# An antibody Fv against a conjugal transfer protein

The target was a conjugal transfer protein, or possibly one domain of it: MNETVWLRCPVCGNKTRLKVRHDTELINFPLYCPKCKQETLINVKKTNLSVIKANTQIQKENIEL

The starting Fv was: VH: EVQLVESGGGLVQPKGSLKLSCATSGFTFSDYTMHWVRQAPGKDLEWVARILPKALGYATYYAASVKDRITISRDDSQSMLYLEMNSLRSEDTAMYYCVRGGGIFTPNIFAFWGQGTTLTVSS VL: EIQMTQTTSSLSASLGDRVTISCRASQDADDMLNWYQQQPDGAVKLLIYYAENLESGVPSRFSGSGSGTDYSLTITNLEQEDIATYFCQQSYISPFTFGGGTKLEIK

Folding the sequences together gives this model.
Amino acid sequence: MNETVWLRCPVCGNKTRLKVRHDTELINFPLYCPKCKQETLINVKKTNLSVIKANTQIQKENIEL
Amino acid sequence: EVQLVESGGGLVQPKGSLKLSCATSGFTFSDYTMHWVRQAPGKDLEWVARILPKALGYATYYAASVKDRITISRDDSQSMLYLEMNSLRSEDTAMYYCVRGGGIFTPNIFAFWGQGTTLTVSS
Amino acid sequence: EIQMTQTTSSLSASLGDRVTISCRASQDADDMLNWYQQQPDGAVKLLIYYAENLESGVPSRFSGSGSGTDYSLTITNLEQEDIATYFCQQSYISPFTFGGGTKLEIK
């Protein structure tokens, strides 16, 4: 339990549907946020998250109305 | 130590323009979502705008009350955040705070605040 | 937009007391509720994030609780430095709205 955390969206901070362990590695992973509908390309190593870039296919939704 | 220092506030006439600045230090500026938050005299704190970090394309978001009159921007090479305000109204009179988000996973937690700079729009 | 309500605008207490400040959201905030302390001079700092997580460097006499629409900040063993206004804020749905604040005074 304490070894997994919800992966949050780097755009809006809401939980995604993914959990990661402290030893999980994600490389060039297209993370989708179901809340803000943004897709980001991320790397995760030893629970350190880095964002490579936002996906340019993100819809026209105005997230902060 | 994280430091955020606002400047550029002052007295402006209605329909005037002003550009606020925030000098930052003590963290890798290009990694963080940055915000502006304001508080009118005797009123609640109000979130105004945010700009995402470099990796997220510097996307910008605005409160509806200020959209189309205000532009948030950043200069990562100088670790500076800006708020350009046009067509100023009396309701824009407030203390303006520069705010850093929590981290990559928590962009919209207001983790560090500057001391604020005051904008007064005269009548 | 989610409205945040702090029905108690002013609260008086004695040194050493335990006080609880309430915050209600107009709809579910998914525990993404944060608490801030604003000093009389206007300086603001984060105390609690996501309902119950204590920010680094904040004394453990501060704690948060709640879920859904109802949240609380509790301060135990009240000290003189705790004279301030306390704001809740939701970070679940933009715009990220604040409560009206609760001013804490020491009598």

Every structure and binding effect described here, however plausible, was computed rather than measured.

## The CDR-H3 tip and its neighbors

We began with H:I104T, where the isoleucine in CDR-H3 lay against L49. (H: and L: mark the binder's heavy and light chains, each numbered sequentially; bare residues are the target's.) The swap was predicted to be helpful, and this design became the template, the running best on which later swaps were made. Threonine only brushed P10, L49, S50 and V51, so the contacts did not explain the gain.

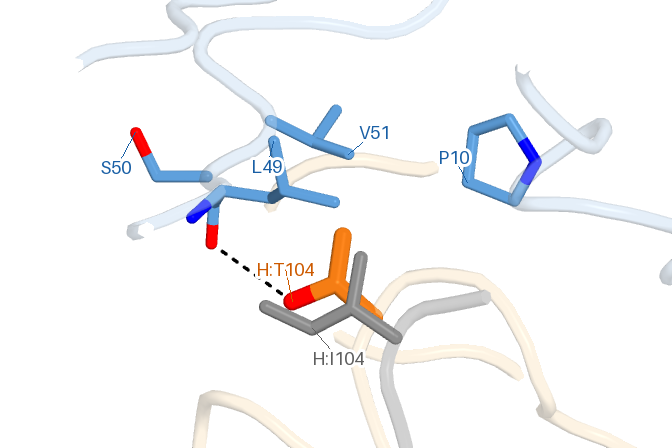
H:I104T beside P10, L49, S50 and V51, with the old side chain gray, the new one orange and target residues blue. These views use one predicted model apiece and draw its polar contacts as dashes; the text counts only contacts that most of the models share.

Round 2 tried H:P107K, replacing a proline that rested on C12 and G13. Predicted affinity was far lower, and no reliable complex emerged. A long, charged lysine probably suited this close approach poorly, and it could not stiffen the loop as proline does.

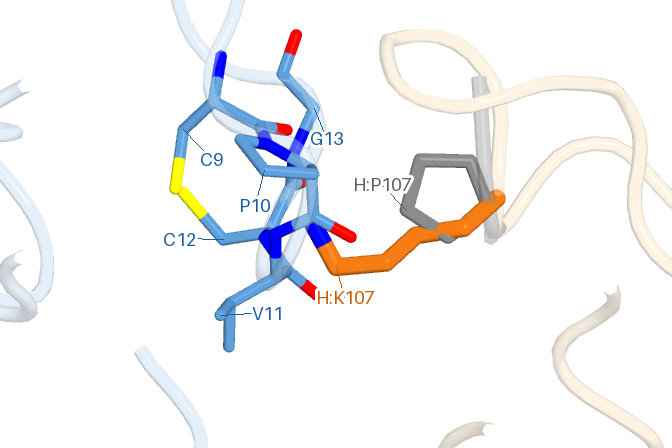
H:P107K laid onto the template's pose, near V11, C12 and G13.

Round 3 paired H:G57W in CDR-H2 with L:S91R in CDR-L3. The glycine had no lasting contact, and the serine just grazed C12. The pair ranked far worse and could not be placed with confidence. Both swaps added considerable bulk, so either might have caused crowding.

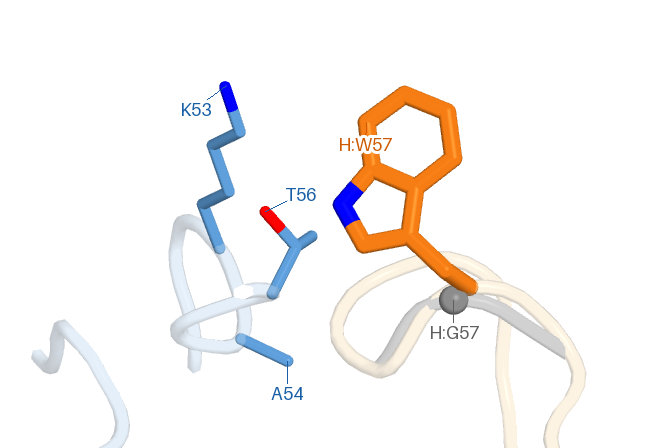
H:G57W laid onto the template's pose, near K53, A54 and T56.

Next came H:G102K, at a CDR-H3 glycine with no regular hold on the target. This design was predicted to bind far worse, and its binding mode was uncertain. Perhaps the loop needed glycine's flexibility, or had no room for lysine.

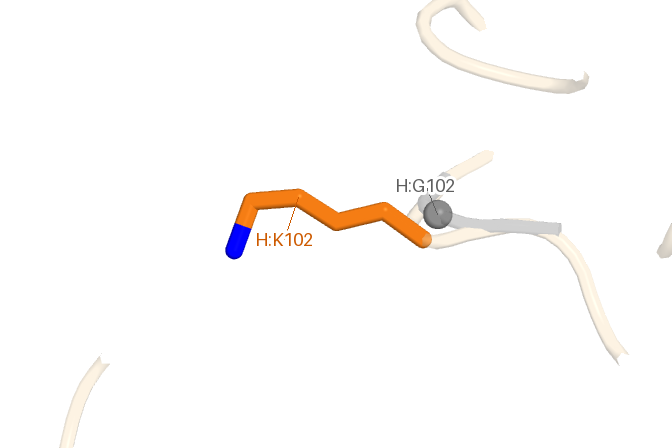
H:G102K laid onto the template's pose, with no target residue close enough to draw.

## Around R8, C12 and K35

In round 5, L:Y50R replaced a CDR-L2 tyrosine that leaned on R8. The swap was predicted to be very harmful. Arginine still touched R8, but brought two positive charges together, and repulsion was the likely cost. The binder also shifted: H:T104 settled against L49, while H:R50 lost its hydrogen bond to the V11 backbone and H:F105 left P10.

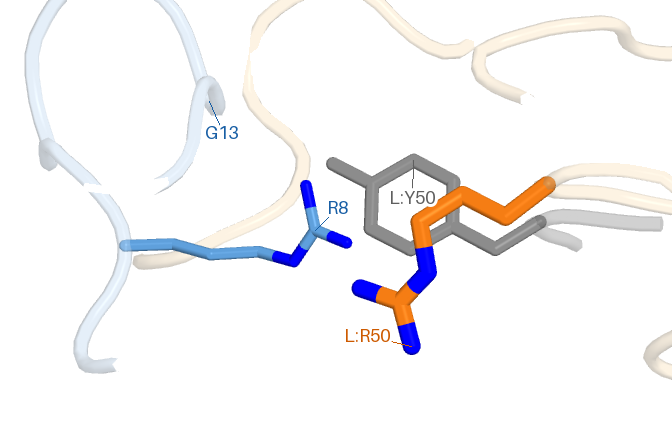
L:Y50R beside R8 and G13.

Round 6 combined H:R50I, H:L56I, H:N108Y and L:Y92A. H:R50 and H:N108 had hydrogen-bonded to the backbone of V11 and C12, respectively. H:L56 had nestled among P10, V11, T40 and V51, while L:Y92 had touched and hydrogen-bonded to N14 and K35. The combination ranked far worse, with no dependable pose. Several polar anchors had changed together, so no single swap could be blamed.

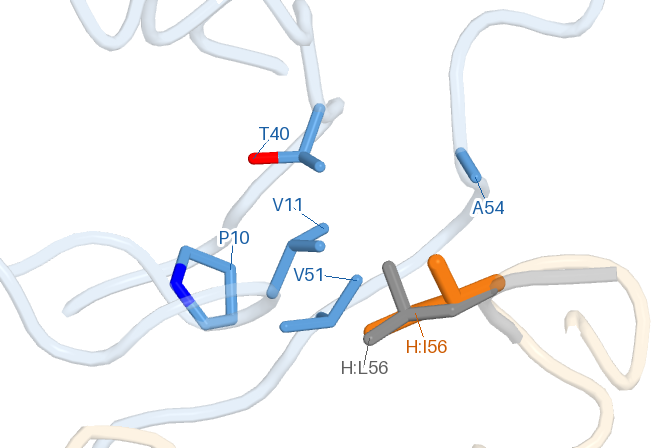
H:L56I laid onto the template's pose, among P10, V11, T40, V51 and A54.

Round 7 changed only one of those sites, with H:N108L at the asparagine bonded to C12. Predicted affinity was again far lower, and the complex was unresolved. Leucine is similar in size but has no side-chain hydrogen-bonding group, suggesting that the amide mattered.

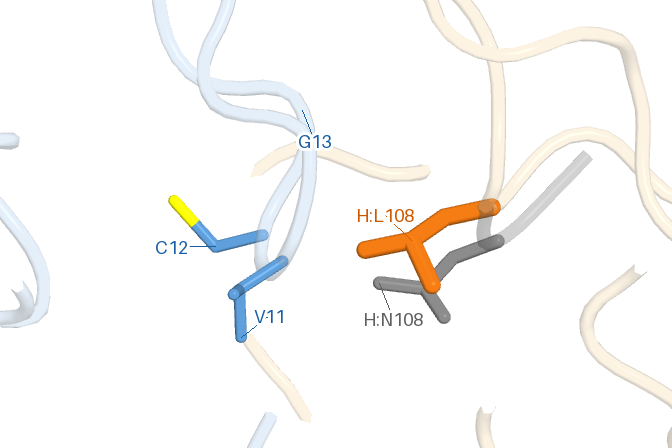
H:N108L near V11, C12 and G13.

Round 8 brought L:I93T, at a CDR-L3 isoleucine with no consistent partner. It was predicted to be harmless, ranking about level, and we kept the template. Threonine merely skimmed K35, so this position seemed to carry little of the interface.

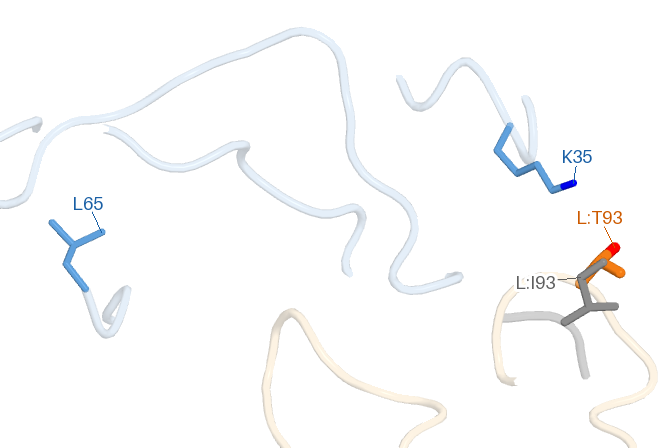
L:I93T near K35 and L65.

## The surfaces flanking P10

Round 9 joined H:L56N with H:F105W. The leucine had covered P10, V11, T40 and V51, and the phenylalanine had met L7, R8, P10 and L49. The design was predicted to bind far worse, without a trustworthy pose. Asparagine may have been too polar for its patch, or tryptophan too large.

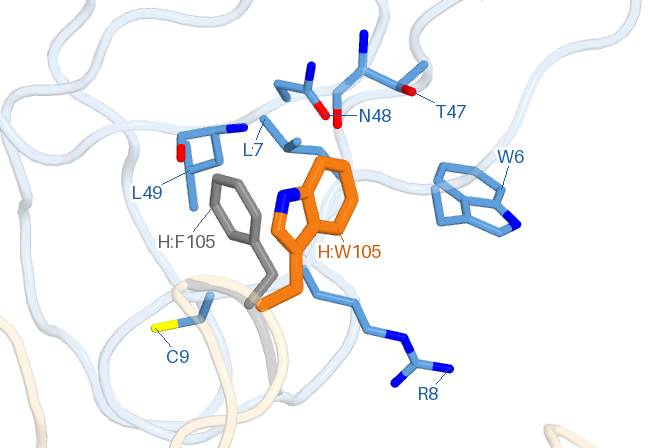
H:F105W near L7, R8 and L49.

Round 10 made H:A55Y, H:L56I, H:F105S and H:P107M together. The alanine had touched V51, the leucine and phenylalanine had held the patches just described, and the proline had covered C12 and G13. This set ranked far worse, and its placement was unreliable. With both loops altered, the cause could not be isolated.

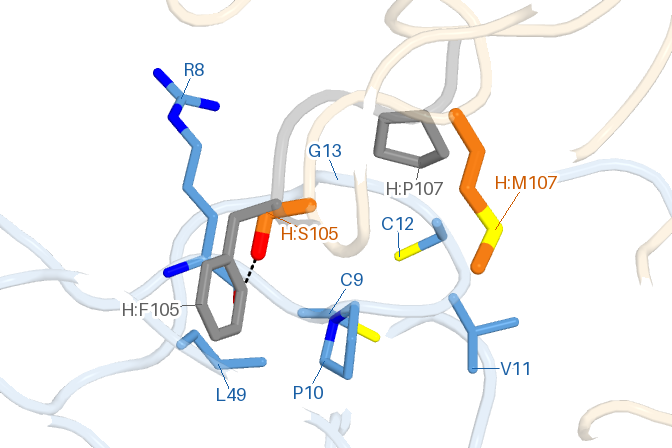
H:F105S and H:P107M near R8, P10, C12, G13 and L49.

## The contact with N14 and K35

In round 11, L:Y92T replaced the tyrosine that lay against N14 and K35 and hydrogen-bonded to both. Predicted affinity was lower. The binder moved, and only the backbone bond to N14 survived. Threonine was probably too short to supply the ring's broad contact or reach K35.

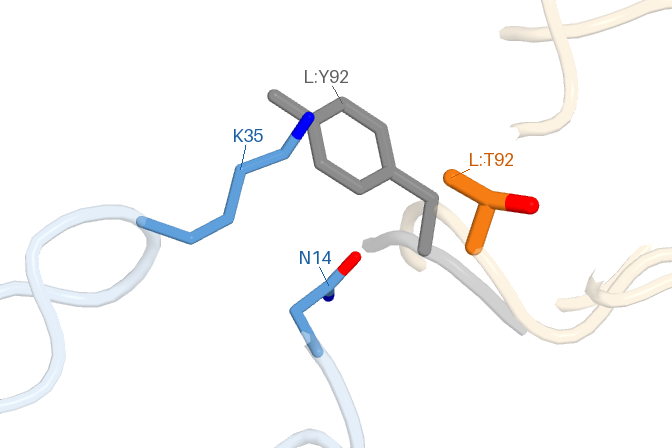
L:Y92T beside N14 and K35.

## CDR-H3 beside R8 and L49

Round 12 coupled H:G101A with H:F105S. The glycine had made no persistent contact, whereas the phenylalanine had spanned L7, R8, P10 and L49. The pair was predicted to bind better and became the template. Alanine stayed off the target, and serine retained only R8, but the binder resettled with H:T104 against L49 and H:P107 against V11. Less bulk or a stiffer loop might have improved the fit; neither swap could take sole credit.

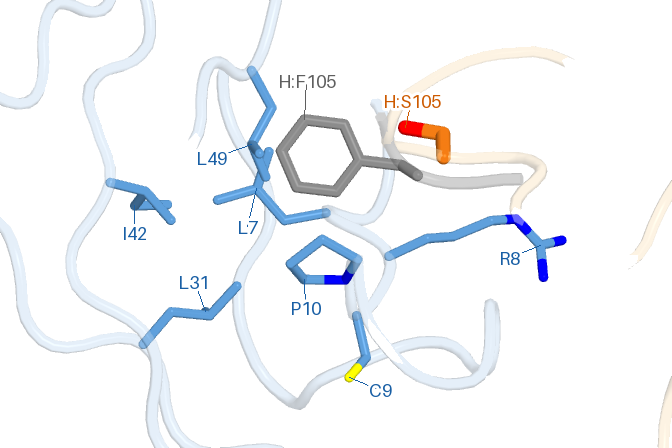
H:F105S near L7, R8, P10 and L49.

## The target's tail and CDR-H2

Round 13 tried H:Y32H and L:S94E. The CDR-H1 tyrosine had no stable contact; the serine had touched and hydrogen-bonded to E64 and L65. Predicted affinity was about unchanged, and the template stood. Neither new residue engaged the target, and H:L56 slipped off A54 as the pose changed. Glutamate may have been repelled by E64, but the lost tail contacts seemed to cost little.

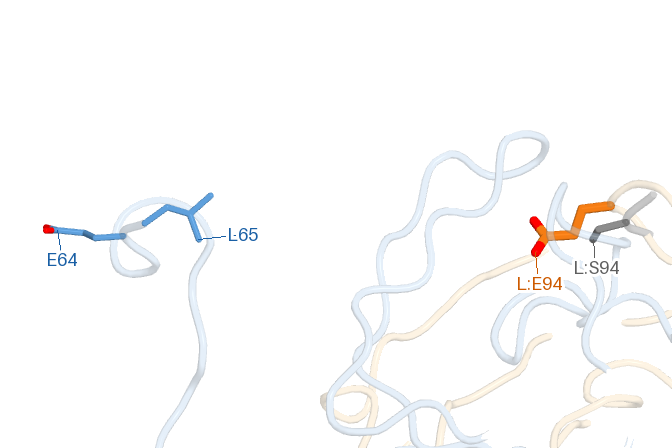
L:S94E near E64 and L65.

Round 14 tested H:L56P, where leucine now reached P10, V11, T40, V51, A54 and I58. It was predicted to be harmful. Proline kept only T40 and V51, and neighboring H:A55 lost its backbone hydrogen bond to A54. The compact ring probably covered too little of this largely hydrophobic patch and constrained the loop unfavorably.

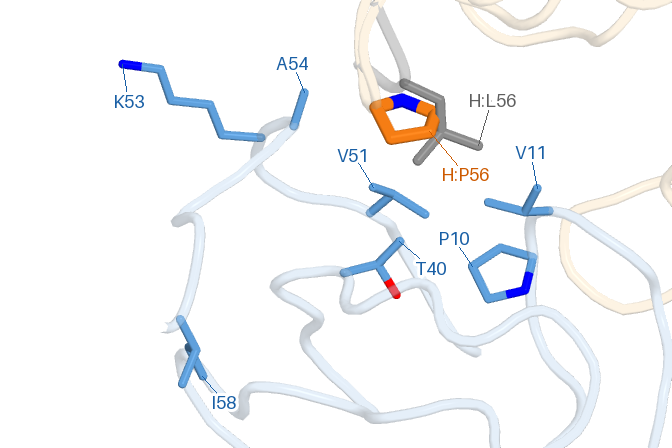
H:L56P among P10, V11, T40, V51, A54 and I58.

Round 15 combined H:P53I, L:I93T, L:S94N and L:F96L. The proline and phenylalanine had no regular partners, the isoleucine had grazed K35 and L65, and the serine had bonded to E64 and L65. This design ranked better and became the template. H:I53 brushed V51, L:T93 brushed K35, L:N94 rested on E64, and L:L96 stayed clear. Meanwhile H:R50 lost its bond to V11, H:L56 left T40, and H:P107 left P10. These contacts offered no clear explanation for the gain.

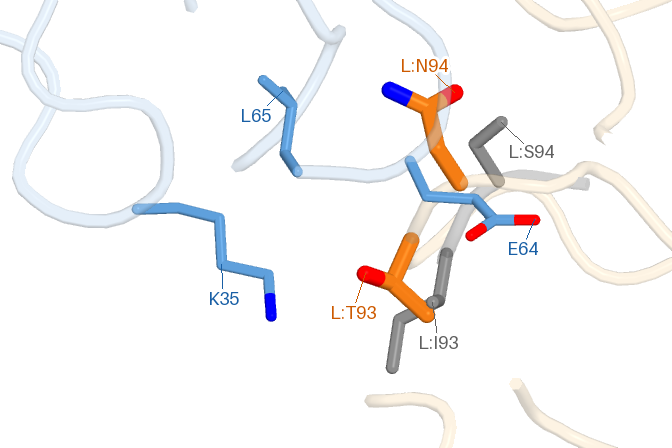
L:S94N and L:I93T near K35, E64 and L65.

## Either side of the R8–N14 loop

Round 16 made L:Y50N, replacing the tyrosine against R8. It was predicted to be harmless, with no real gain, so the template stayed. Asparagine hardly met R8, and H:T104 lost a hydrogen bond to the L49 backbone. Set beside round 5, this suggested that avoiding positive charge mattered more than keeping the ring.

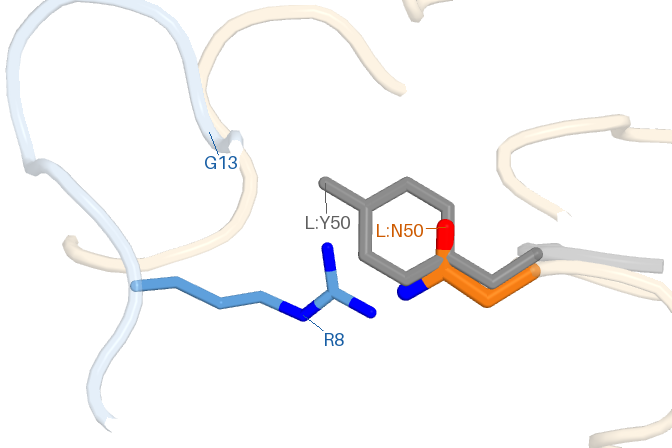
L:Y50N near R8 and G13.

Round 17 paired H:S105F with L:Y92S. The serine had lightly touched R8, G13 and L49; the tyrosine had lain along N14 and K35, with a backbone bond to N14. The design was predicted to bind worse and was set aside. Phenylalanine met R8, P10 and I42, while L:S92 kept only the backbone bond. As the binder shifted, H:L56 regained T40, but H:A59 left I58 and H:T104 lost its bond to L49. Losing the tyrosine plausibly hurt, as in round 11, though phenylalanine may have contributed.

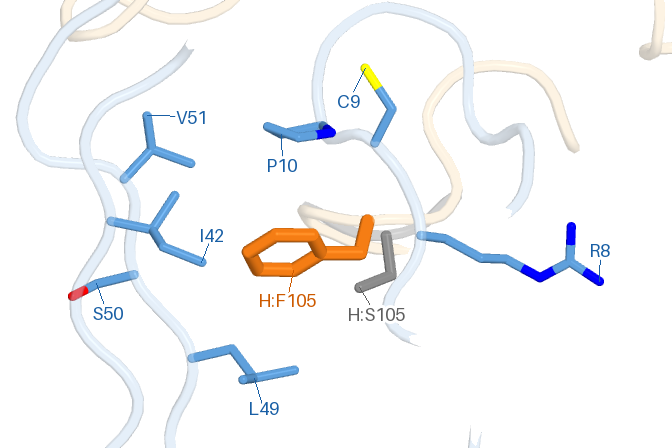
H:S105F near R8, P10, I42 and L49.

## What this target wants

The best design came from round 15 and carried H:P53I, H:G101A, H:I104T, H:F105S, L:I93T, L:S94N and L:F96L. It ranked far better than the start, and its predicted interface was confident.

Its sequence was: VH: EVQLVESGGGLVQPKGSLKLSCATSGFTFSDYTMHWVRQAPGKDLEWVARILIKALGYATYYAASVKDRITISRDDSQSMLYLEMNSLRSEDTAMYYCVRAGGTSTPNIFAFWGQGTTLTVSS VL: EIQMTQTTSSLSASLGDRVTISCRASQDADDMLNWYQQQPDGAVKLLIYYAENLESGVPSRFSGSGSGTDYSLTITNLEQEDIATYFCQQSYTNPLTFGGGTKLEIK

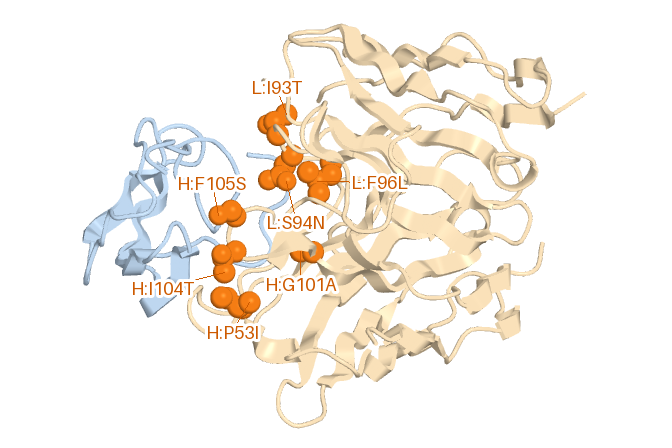
The final complex, with the target pale blue, the binder pale orange and side chains that differ from the start as orange spheres.

The predictions favored a close grip on the target's R8–N14 loop: proline at H:107 over C12 and G13, asparagine at H:108 bonded to the C12 backbone, and a large aromatic side chain at L:92 along N14 and K35. They also favored leucine at H:56 across P10, V11, V51, A54 and I58, with H:A55 bonded to A54, backbone to backbone.

Near L49, they favored small polar residues: threonine at H:104, which finally bonded to the L49 backbone, and serine at H:105, although that gain came only alongside H:G101A. Heavy-chain framework residues and L:N94 met the tail from E61 to E64, and L:93 and L:94 appeared tolerant of change.

The predictions favored a neutral residue at L:50 and argued against positive charge facing R8, lysine at H:102 or H:107, leucine at H:108, proline at H:56 and a small side chain at L:92.